User: The target is ureidoglycolate hydrolase from Acidimicrobiia.

Target sequence: MSTDPVGVRRLPVERLDRTAFEPFGAVIAPETADSPNLNRAANNLGYLWVQKELEFPGRAYMCSLRYYYRGNRCEFVQKHPASTITLITLGMYPAAFVVVPDVDGRPDVDAARAFLLTGGTGVVINRGTWVRYAYPLGAYADFAYVTQRVDPATANTTDDVVRVNLDSELGFVFDLEFAPPADDDYQLGPSGAVVAGPPHNPPGE

Starting minibinder: SFAALYDELAEIRATFALTPPQRELLDHIIRVAERLANGEPVPEADPDEGLLTEAQLRRNMRGVIAYLRARQ

Modelled complex:
Amino acid sequence: MSTDPVGVRRLPVERLDRTAFEPFGAVIAPETADSPNLNRAANNLGYLWVQKELEFPGRAYMCSLRYYYRGNRCEFVQKHPASTITLITLGMYPAAFVVVPDVDGRPDVDAARAFLLTGGTGVVINRGTWVRYAYPLGAYADFAYVTQRVDPATANTTDDVVRVNLDSELGFVFDLEFAPPADDDYQLGPSGAVVAGPPHNPPGE
Amino acid sequence: SFAALYDELAEIRATFALTPPQRELLDHIIRVAERLANGEPVPEADPDEGLLTEAQLRRNMRGVIAYLRARQ
């Protein structure tokens, strides 16, 4: 029996939408007065908010995390059965990431989705969701990253990370459908609009 | 090979008109290619990356090269 070549599955990169993302977690982004997510905003002068509970088996850490450009191929996915994962942009450079539902301990690859993190946005990913992050659209993208970490002095790998190699175990890879921006300073705000254009015409002119 | 990739990355570093973010990307990738060409381990990028295979690393480095060439 001949060996089949590794397949390629295209995965469109979607705008980060709260409804579309709900099976995987929560979007953390600026809210407006007309947001359907407001719990207390109807008559509140001080704040608008959305909350998402974070879950860890022990101590959580927040760190800075830079991803460098690495193309658009997703060759594996991983999950954290006991921990939520938080990624919040620390700048305006955008990046894509992959989420896949868990069905009976395996990634439901036919339901895989990719979303775009733009500057000023973040996500909390539910425990046990299969993930692969991040794919900067340009040279790099920076994040605040929150999950369970062990002290480096006792940093034996826990069973809290499970990996599936799509290529070797399932015979395919995902090809994330994005093109790098033509402008290396290309930055996107929470709405996906370009932010870092030079200000040539000041406001009010 | 990683040595051939290192040589191509170094040539790009020396000859392309790179923006500051592109220089930082390229300098990082050159260091990784050099370590791998010398048989040295590459540190994890984060806890979720673990160790990438050599094939995955080569594909990522070729992706960086293609990205930089497309911007010239």

Expert: All structures and binding effects here are computational predictions, with no experimental measurement behind them.

User: The first round swaps the binder's Pro21 to Ile and Leu51 to Phe. What happens?

Expert: Predicted affinity decreases, so the starting design remains the parent. Pro21, in the binder's second helix, rests against the target's Tyr140, while Leu51, in a loop, only grazes the target's Arg163. The variant has no reliable binding pose, and either swap could be responsible.

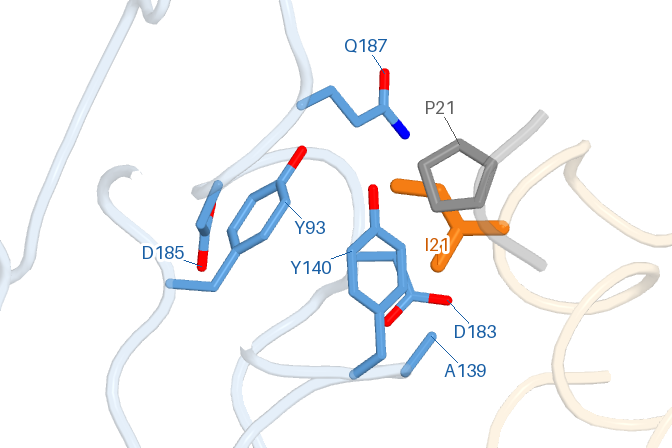
Pro21 to Ile near the target's Ala139 and Tyr140, with the old side chain in gray, the new one in orange and target residues in blue. Here and below, any dashes link polar atoms that lie close in one sampled model; a bond that most other predictions lack is treated as absent in the text.

User: What about Leu25 to Ala?

Expert: The calculation disfavors it. Leu25, also in the second helix, packs against the target's Tyr68, Tyr69 and Ala139. With alanine, the binder cannot be placed with confidence, probably because a methyl group covers too little of that hydrophobic patch.

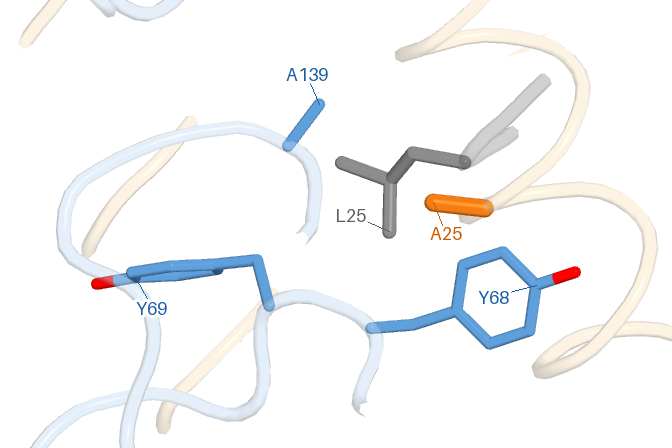
Leu25 to Ala beside the target's Tyr68, Tyr69 and Ala139.

User: And Glu24 to Gly, Leu51 to Phe and Arg71 to Met together?

Expert: The predicted effect is negative. The binder's Glu24 forms a salt bridge with the target's Arg66 and a hydrogen bond to Tyr68. Arg71, in the binder's third helix, pairs with the target's Asp184 and lies against Pro180. Neither replacement can form a salt bridge, but the pose is uncertain and no single swap can be blamed.

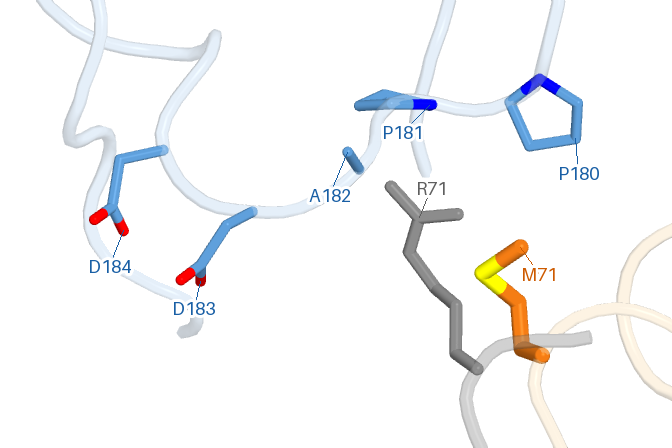
Arg71 to Met near the target's Pro180 and Asp184.

User: What does Leu51 to Phe do alone?

Expert: It is predicted to be neutral, and the parent stays. Phenylalanine packs against the target's Arg163 and gains a backbone hydrogen bond with it, while the binder's Arg71 loses touch with the target's Pro180. This suggests that the earlier setbacks involving Phe51 depended on the accompanying swaps.

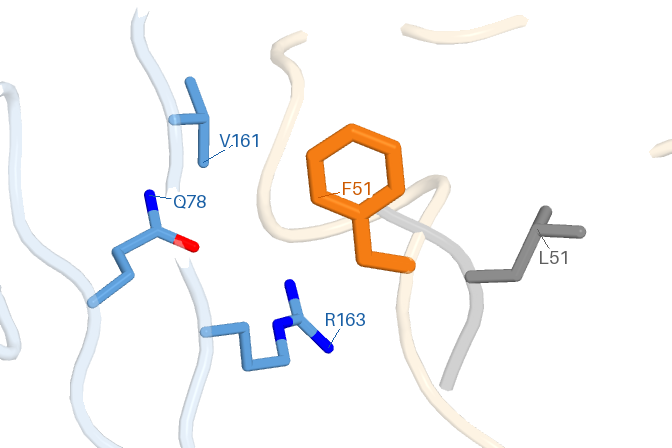
Leu51 to Phe near the target's Gln78, Val161 and Arg163.

User: How does Pro47 to Lys fare?

Expert: The modelled interface deteriorates. Pro47, in the binder's loop, only brushes the target's Tyr145, so its contacts hardly explain why the variant lacks a dependable pose. Proline's rigidity may help position its neighbors Asp46, Asp48 and Glu49, which all engage the target.

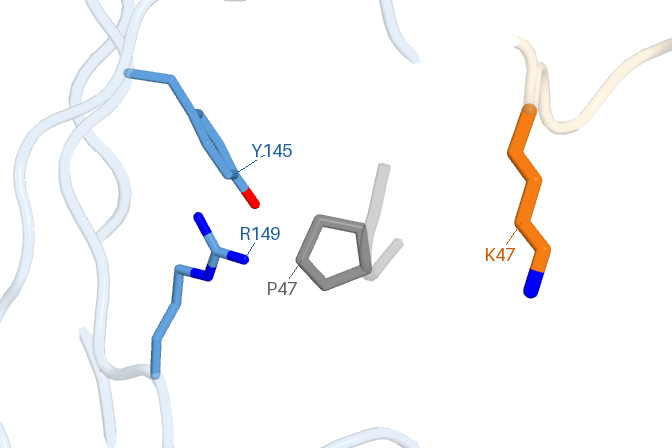
Pro47 to Lys, laid onto the parent's pose, near the target's Tyr145 and Arg149.

User: Suppose Pro21 to Gly comes with Glu24 to Gln.

Expert: That pair is predicted to be deleterious. Glycine has no ring to set against the target's Tyr140, and glutamine lacks the charge that pairs with the target's Arg66. No trustworthy pose emerges, and the two effects cannot be separated.

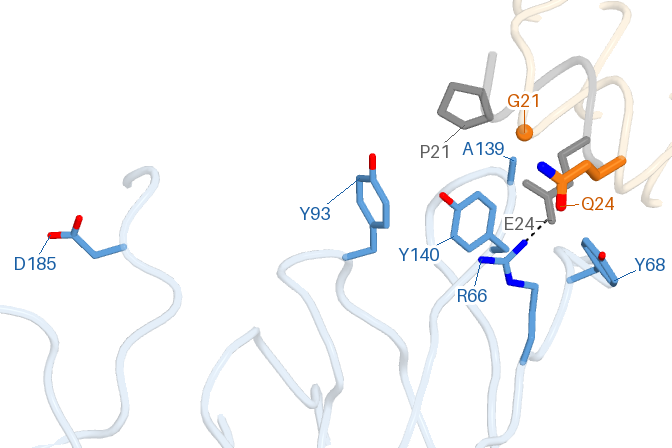
Pro21 to Gly and Glu24 to Gln near the target's Arg66, Tyr68 and Tyr140.

User: What comes of Glu24 to Ala with Arg59 to Tyr?

Expert: Predicted affinity increases greatly, and this becomes the parent. Ala24 gives up the bonds to the target's Arg66 and Tyr68, and only skims Tyr68 and Tyr140. In the third helix, Arg59's salt bridge with the target's Glu75 gives way to Tyr59 packing on the target's Arg73. An aromatic ring plausibly suits that arginine better than another positive charge nearby.

The pose also shifts. The binder's Ala45 meets the target's Tyr67, while Gln22 loses its hydrogen bond to the target's Asp184, and Leu52 and Gln56 stop packing on the target's Phe76 and Glu75, respectively. Neither swap can take sole credit, but the Glu24 salt bridge is evidently dispensable here.

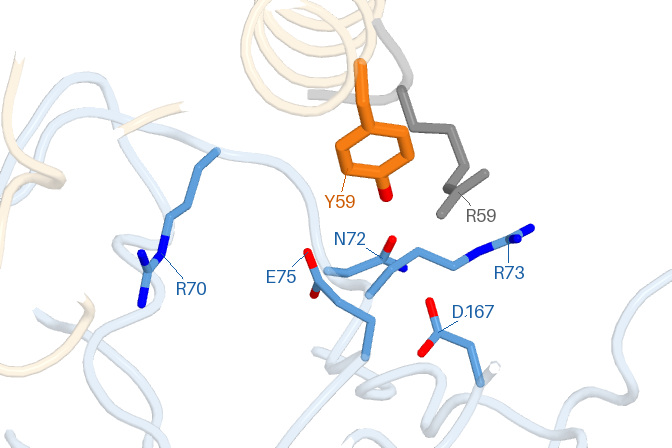
Arg59 to Tyr near the target's Asn72, Arg73 and Glu75.

User: On this parent, what about Leu25 to Ile and Pro47 to Val?

Expert: The calculation strongly disfavors them and finds no convincing pose. Isoleucine branches closer to the backbone than leucine and may fit the target's Tyr68, Tyr69 and Ala139 less well. Pro47 has no consistent target contact in this parent, but losing it could alter the loop, so either swap may matter.

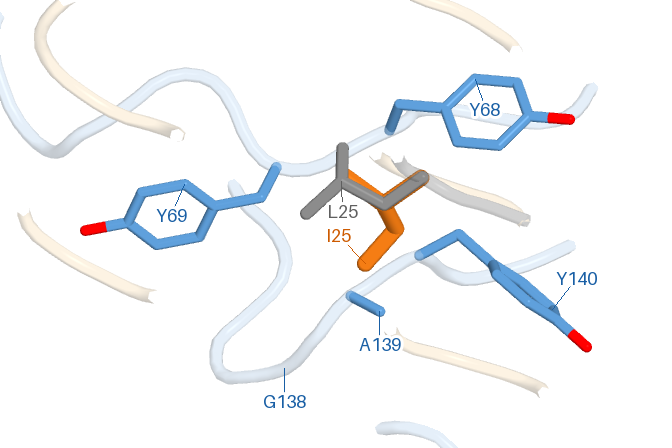
Leu25 to Ile, laid onto the parent's pose, by the target's Tyr68, Tyr69 and Ala139.

User: And Leu25 to Gly by itself?

Expert: Predicted affinity decreases sharply. Glycine removes the side chain that meets the target's Tyr68, Tyr69 and Ala139, and it tends to loosen helices. The pose becomes uncertain, as with alanine, which suggests that leucine's bulk anchors this helix.

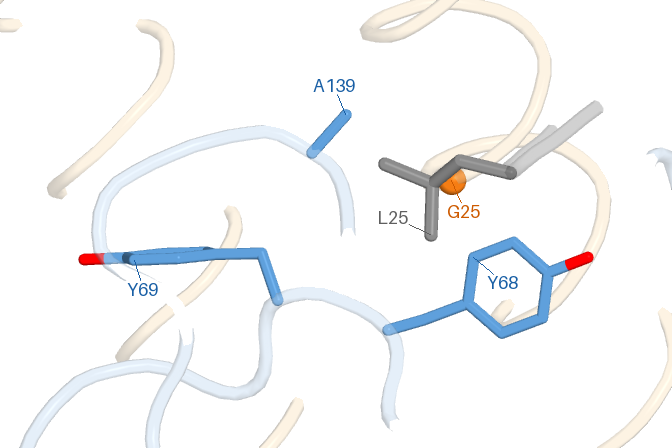
Leu25 to Gly opposite the target's Tyr68, Tyr69 and Ala139.

User: How do Asp46 to Asn, Gln56 to His and Val64 to Ile do together?

Expert: Their predicted effect is strongly negative. In the parent, Asp46 lies against the target's Tyr145, Gln56 hydrogen-bonds to the target's Glu75, and Val64 just reaches the target's Tyr69. Histidine may not reproduce glutamine's bond, but without a reliable pose the cause stays open.

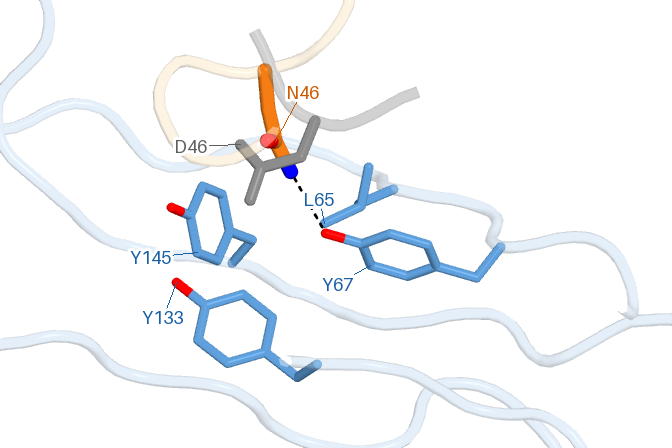
Asp46 to Asn among the target's Leu65, Tyr67, Tyr133 and Tyr145.

User: What happens with Gln56 to Lys and Arg71 to Pro?

Expert: The modelled interface deteriorates badly, leaving no credible pose. Lysine replaces the glutamine bonded to the target's Glu75. The binder's Arg71 now only grazes the target's Leu137, though proline could disturb the end of its helix. Either might contribute.

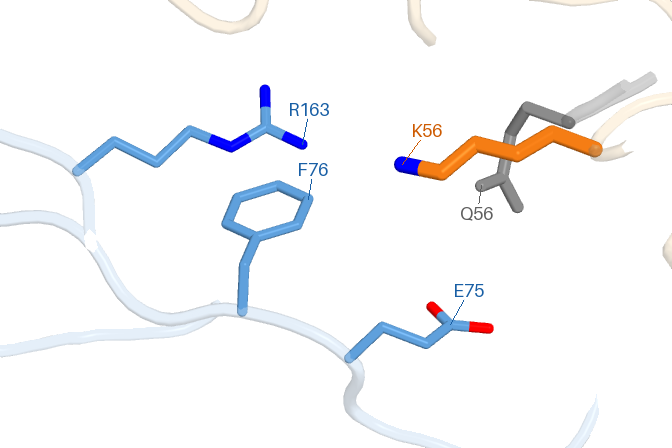
Gln56 to Lys near the target's Glu75, Phe76 and Arg163.

User: Back in the loop, what does Glu49 to Val do?

Expert: It is predicted to be deleterious. Glu49 packs on the target's Phe76, forms a salt bridge with Arg132 and has a backbone hydrogen bond with Arg163. Valine keeps only the packing, and the pose shifts. The binder's Asp46 now pairs with the target's Arg70 and Arg132, and Pro47 meets the target's Leu65, but Asp48 loses its backbone bond with the target's Gln78. The new contacts apparently fail to replace a long, acidic side chain at position 49.

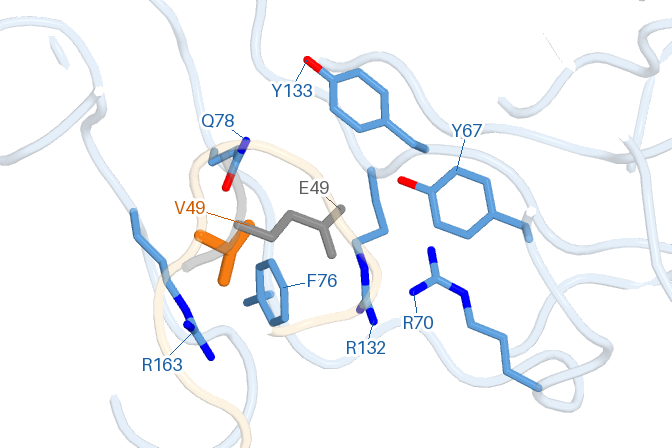
Glu49 to Val near the target's Phe76, Arg132 and Arg163.

User: And Pro21 to Leu with Pro47 to Tyr?

Expert: Predicted affinity decreases steeply, and the binder's placement is unresolved. Pro21 sits against the target's Tyr140 and Ser191, whereas Pro47 has no lasting contact. Both swaps exchange a rigid ring for a larger side chain, so crowding or altered backbone shape could be involved at either site.

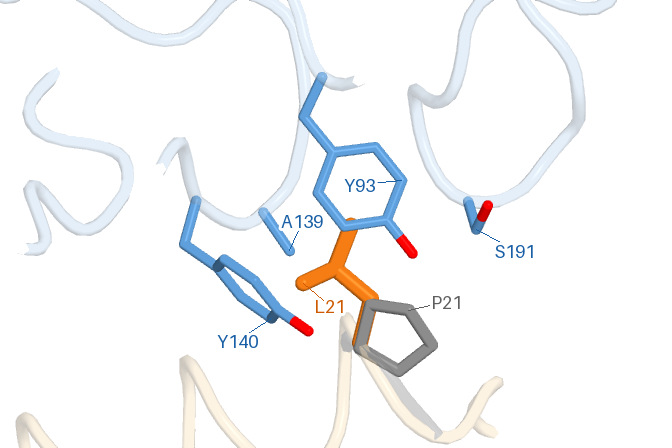
Pro21 to Leu, laid onto the parent's pose, near the target's Tyr140 and Ser191.

User: What is the effect of Gln56 to Lys alone?

Expert: The calculation weighs heavily against it, so this swap is enough for a large predicted loss without Pro71. Lysine might seem a natural partner for the target's Glu75, yet no dependable pose forms. The length and hydrogen-bonding geometry of glutamine may matter more than an opposite charge.

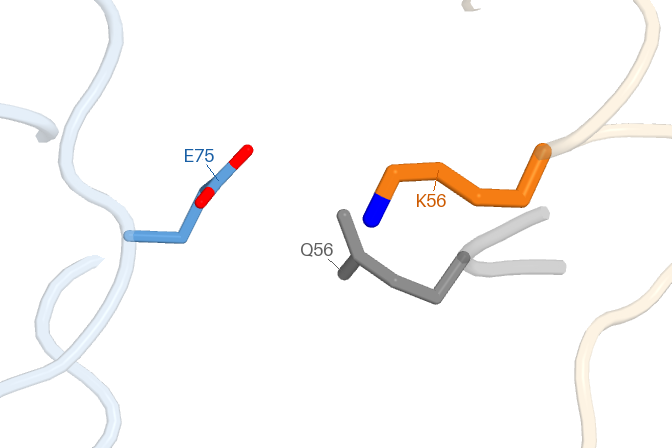
Gln56 to Lys beside the target's Glu75.

User: How about Glu49 to Asp and Tyr59 to Asn?

Expert: The pair is predicted to be highly deleterious. Aspartate keeps the charge but may fall short of the target's Arg132, and asparagine has no aromatic face to offer the target's Arg73. With the pose in doubt, both explanations are tentative.

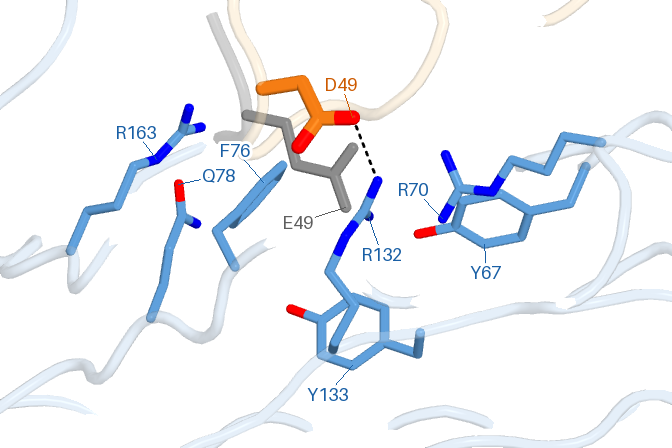
Glu49 to Asp near the target's Phe76, Arg132 and Arg163.

User: What if the binder takes Leu25 to Ser, Gln56 to Glu and Tyr67 to Thr?

Expert: The predicted effect is severely negative, and no pose can be trusted. Serine puts a small polar group at the target's Tyr68 and Tyr69, and glutamate risks repelling the target's Glu75. Threonine removes the binder's Tyr67 ring, which packs on the target's Tyr69, Gly138 and Ala139, with a hydrogen bond to Ala139's backbone. Any of these could contribute.

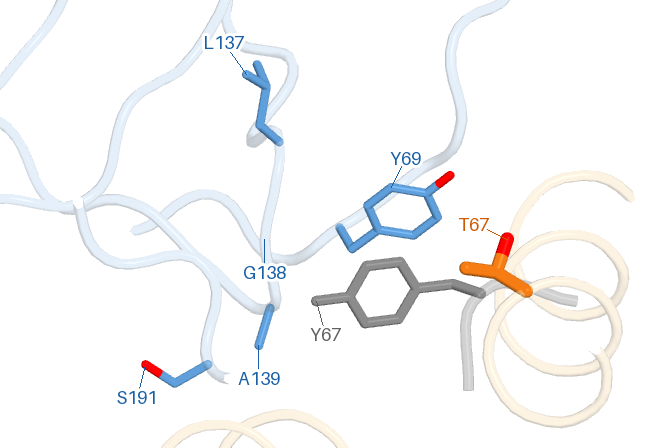
The binder's Tyr67 to Thr, laid onto the parent's pose, near the target's Tyr69, Gly138 and Ala139.

User: What does Gly63 to Ala do in the third helix?

Expert: The modelled interface improves, and Ala63 is carried forward. Glycine only brushes the target's Tyr69, while alanine lightly touches Arg70 and Gly71 as well. The binder's Gln22 packs on and hydrogen-bonds to the target's Asp184 again, though Pro21 leaves the target's Tyr140. The local contacts are faint, so the benefit may come partly from alanine stabilizing the helix.

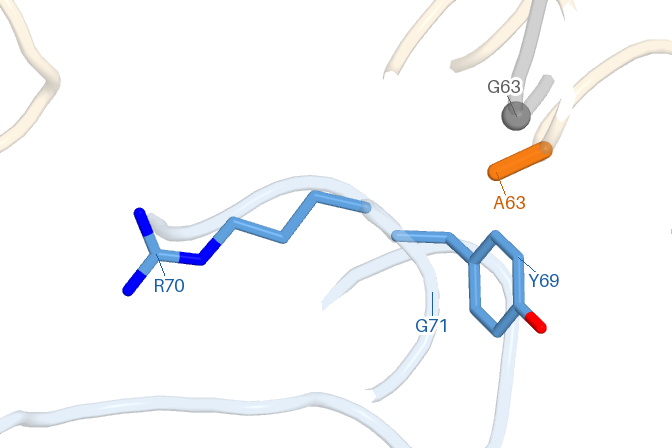
Gly63 to Ala near the target's Tyr69, Arg70 and Gly71.

User: And Ala24 to Glu, Asp46 to Asn and Asn60 to Glu?

Expert: The calculation favors them, giving a new parent. Glu24 restores the salt bridge with the target's Arg66 and both bonds to and packs on Tyr68. Asn46 keeps aspartate's packing and hydrogen bond with the target's Tyr145 and adds contact with Leu65. Glu60 packs on the target's Arg70, which asparagine hardly reached.

Elsewhere, the binder's Glu44 pairs with the target's Arg132, Asp48 bonds to the target's Tyr145, and Tyr59 meets the target's Gly71. The binder's Gln22 and Asp48 part from the target's Asp184 and Val161, respectively. No swap is isolated, but Asn46 is tolerated here, and Glu24's return hints that Tyr59 drove the earlier gain.

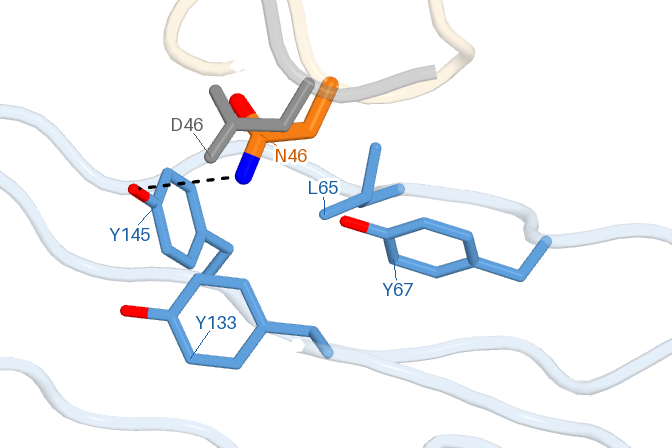
Asp46 to Asn near the target's Leu65, Tyr67 and Tyr145.

User: Which design is best overall, and what does this target want?

Expert: This latest parent is best, with a confidently modelled interface and far higher predicted affinity than the start. It carries Asp46 to Asn, Arg59 to Tyr, Asn60 to Glu and Gly63 to Ala, with position 24 back at glutamate.

Final sequence: SFAALYDELAEIRATFALTPPQRELLDHIIRVAERLANGEPVPEANPDEGLLTEAQLRYEMRAVIAYLRARQ

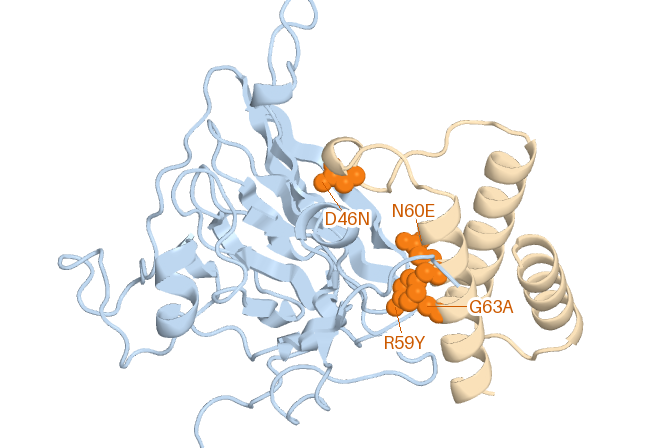
The whole final complex, with the target in pale blue, the binder in pale orange and side chains that differ from the start as orange spheres.

In the binder's second helix, the predictions favor leucine at 25 against the target's Tyr68, Tyr69 and Ala139. His28 also packs on Tyr68, and Glu24 pairs with the target's Arg66, though that bond is optional.

In the loop, they favor a long acid at 49, which joins Glu44 in engaging the target's Arg132. Asn46 and Asp48 supply hydrogen bonds to the target's Tyr145.

In the third helix, they favor glutamine at 56 and alanine over glycine at 63. The best design also has Tyr59 against the target's Gly71 to Arg73, Glu60 against Arg70, and its own Tyr67 against the target's Tyr69 and Gly138, although these were never varied alone.

The predictions argue against shrinking the binder's Leu25, making Glu49 a short hydrophobic residue, or putting lysine at 56. Every variant replacing Pro47 or Pro21 also fares worse, though only Pro47 was changed by itself.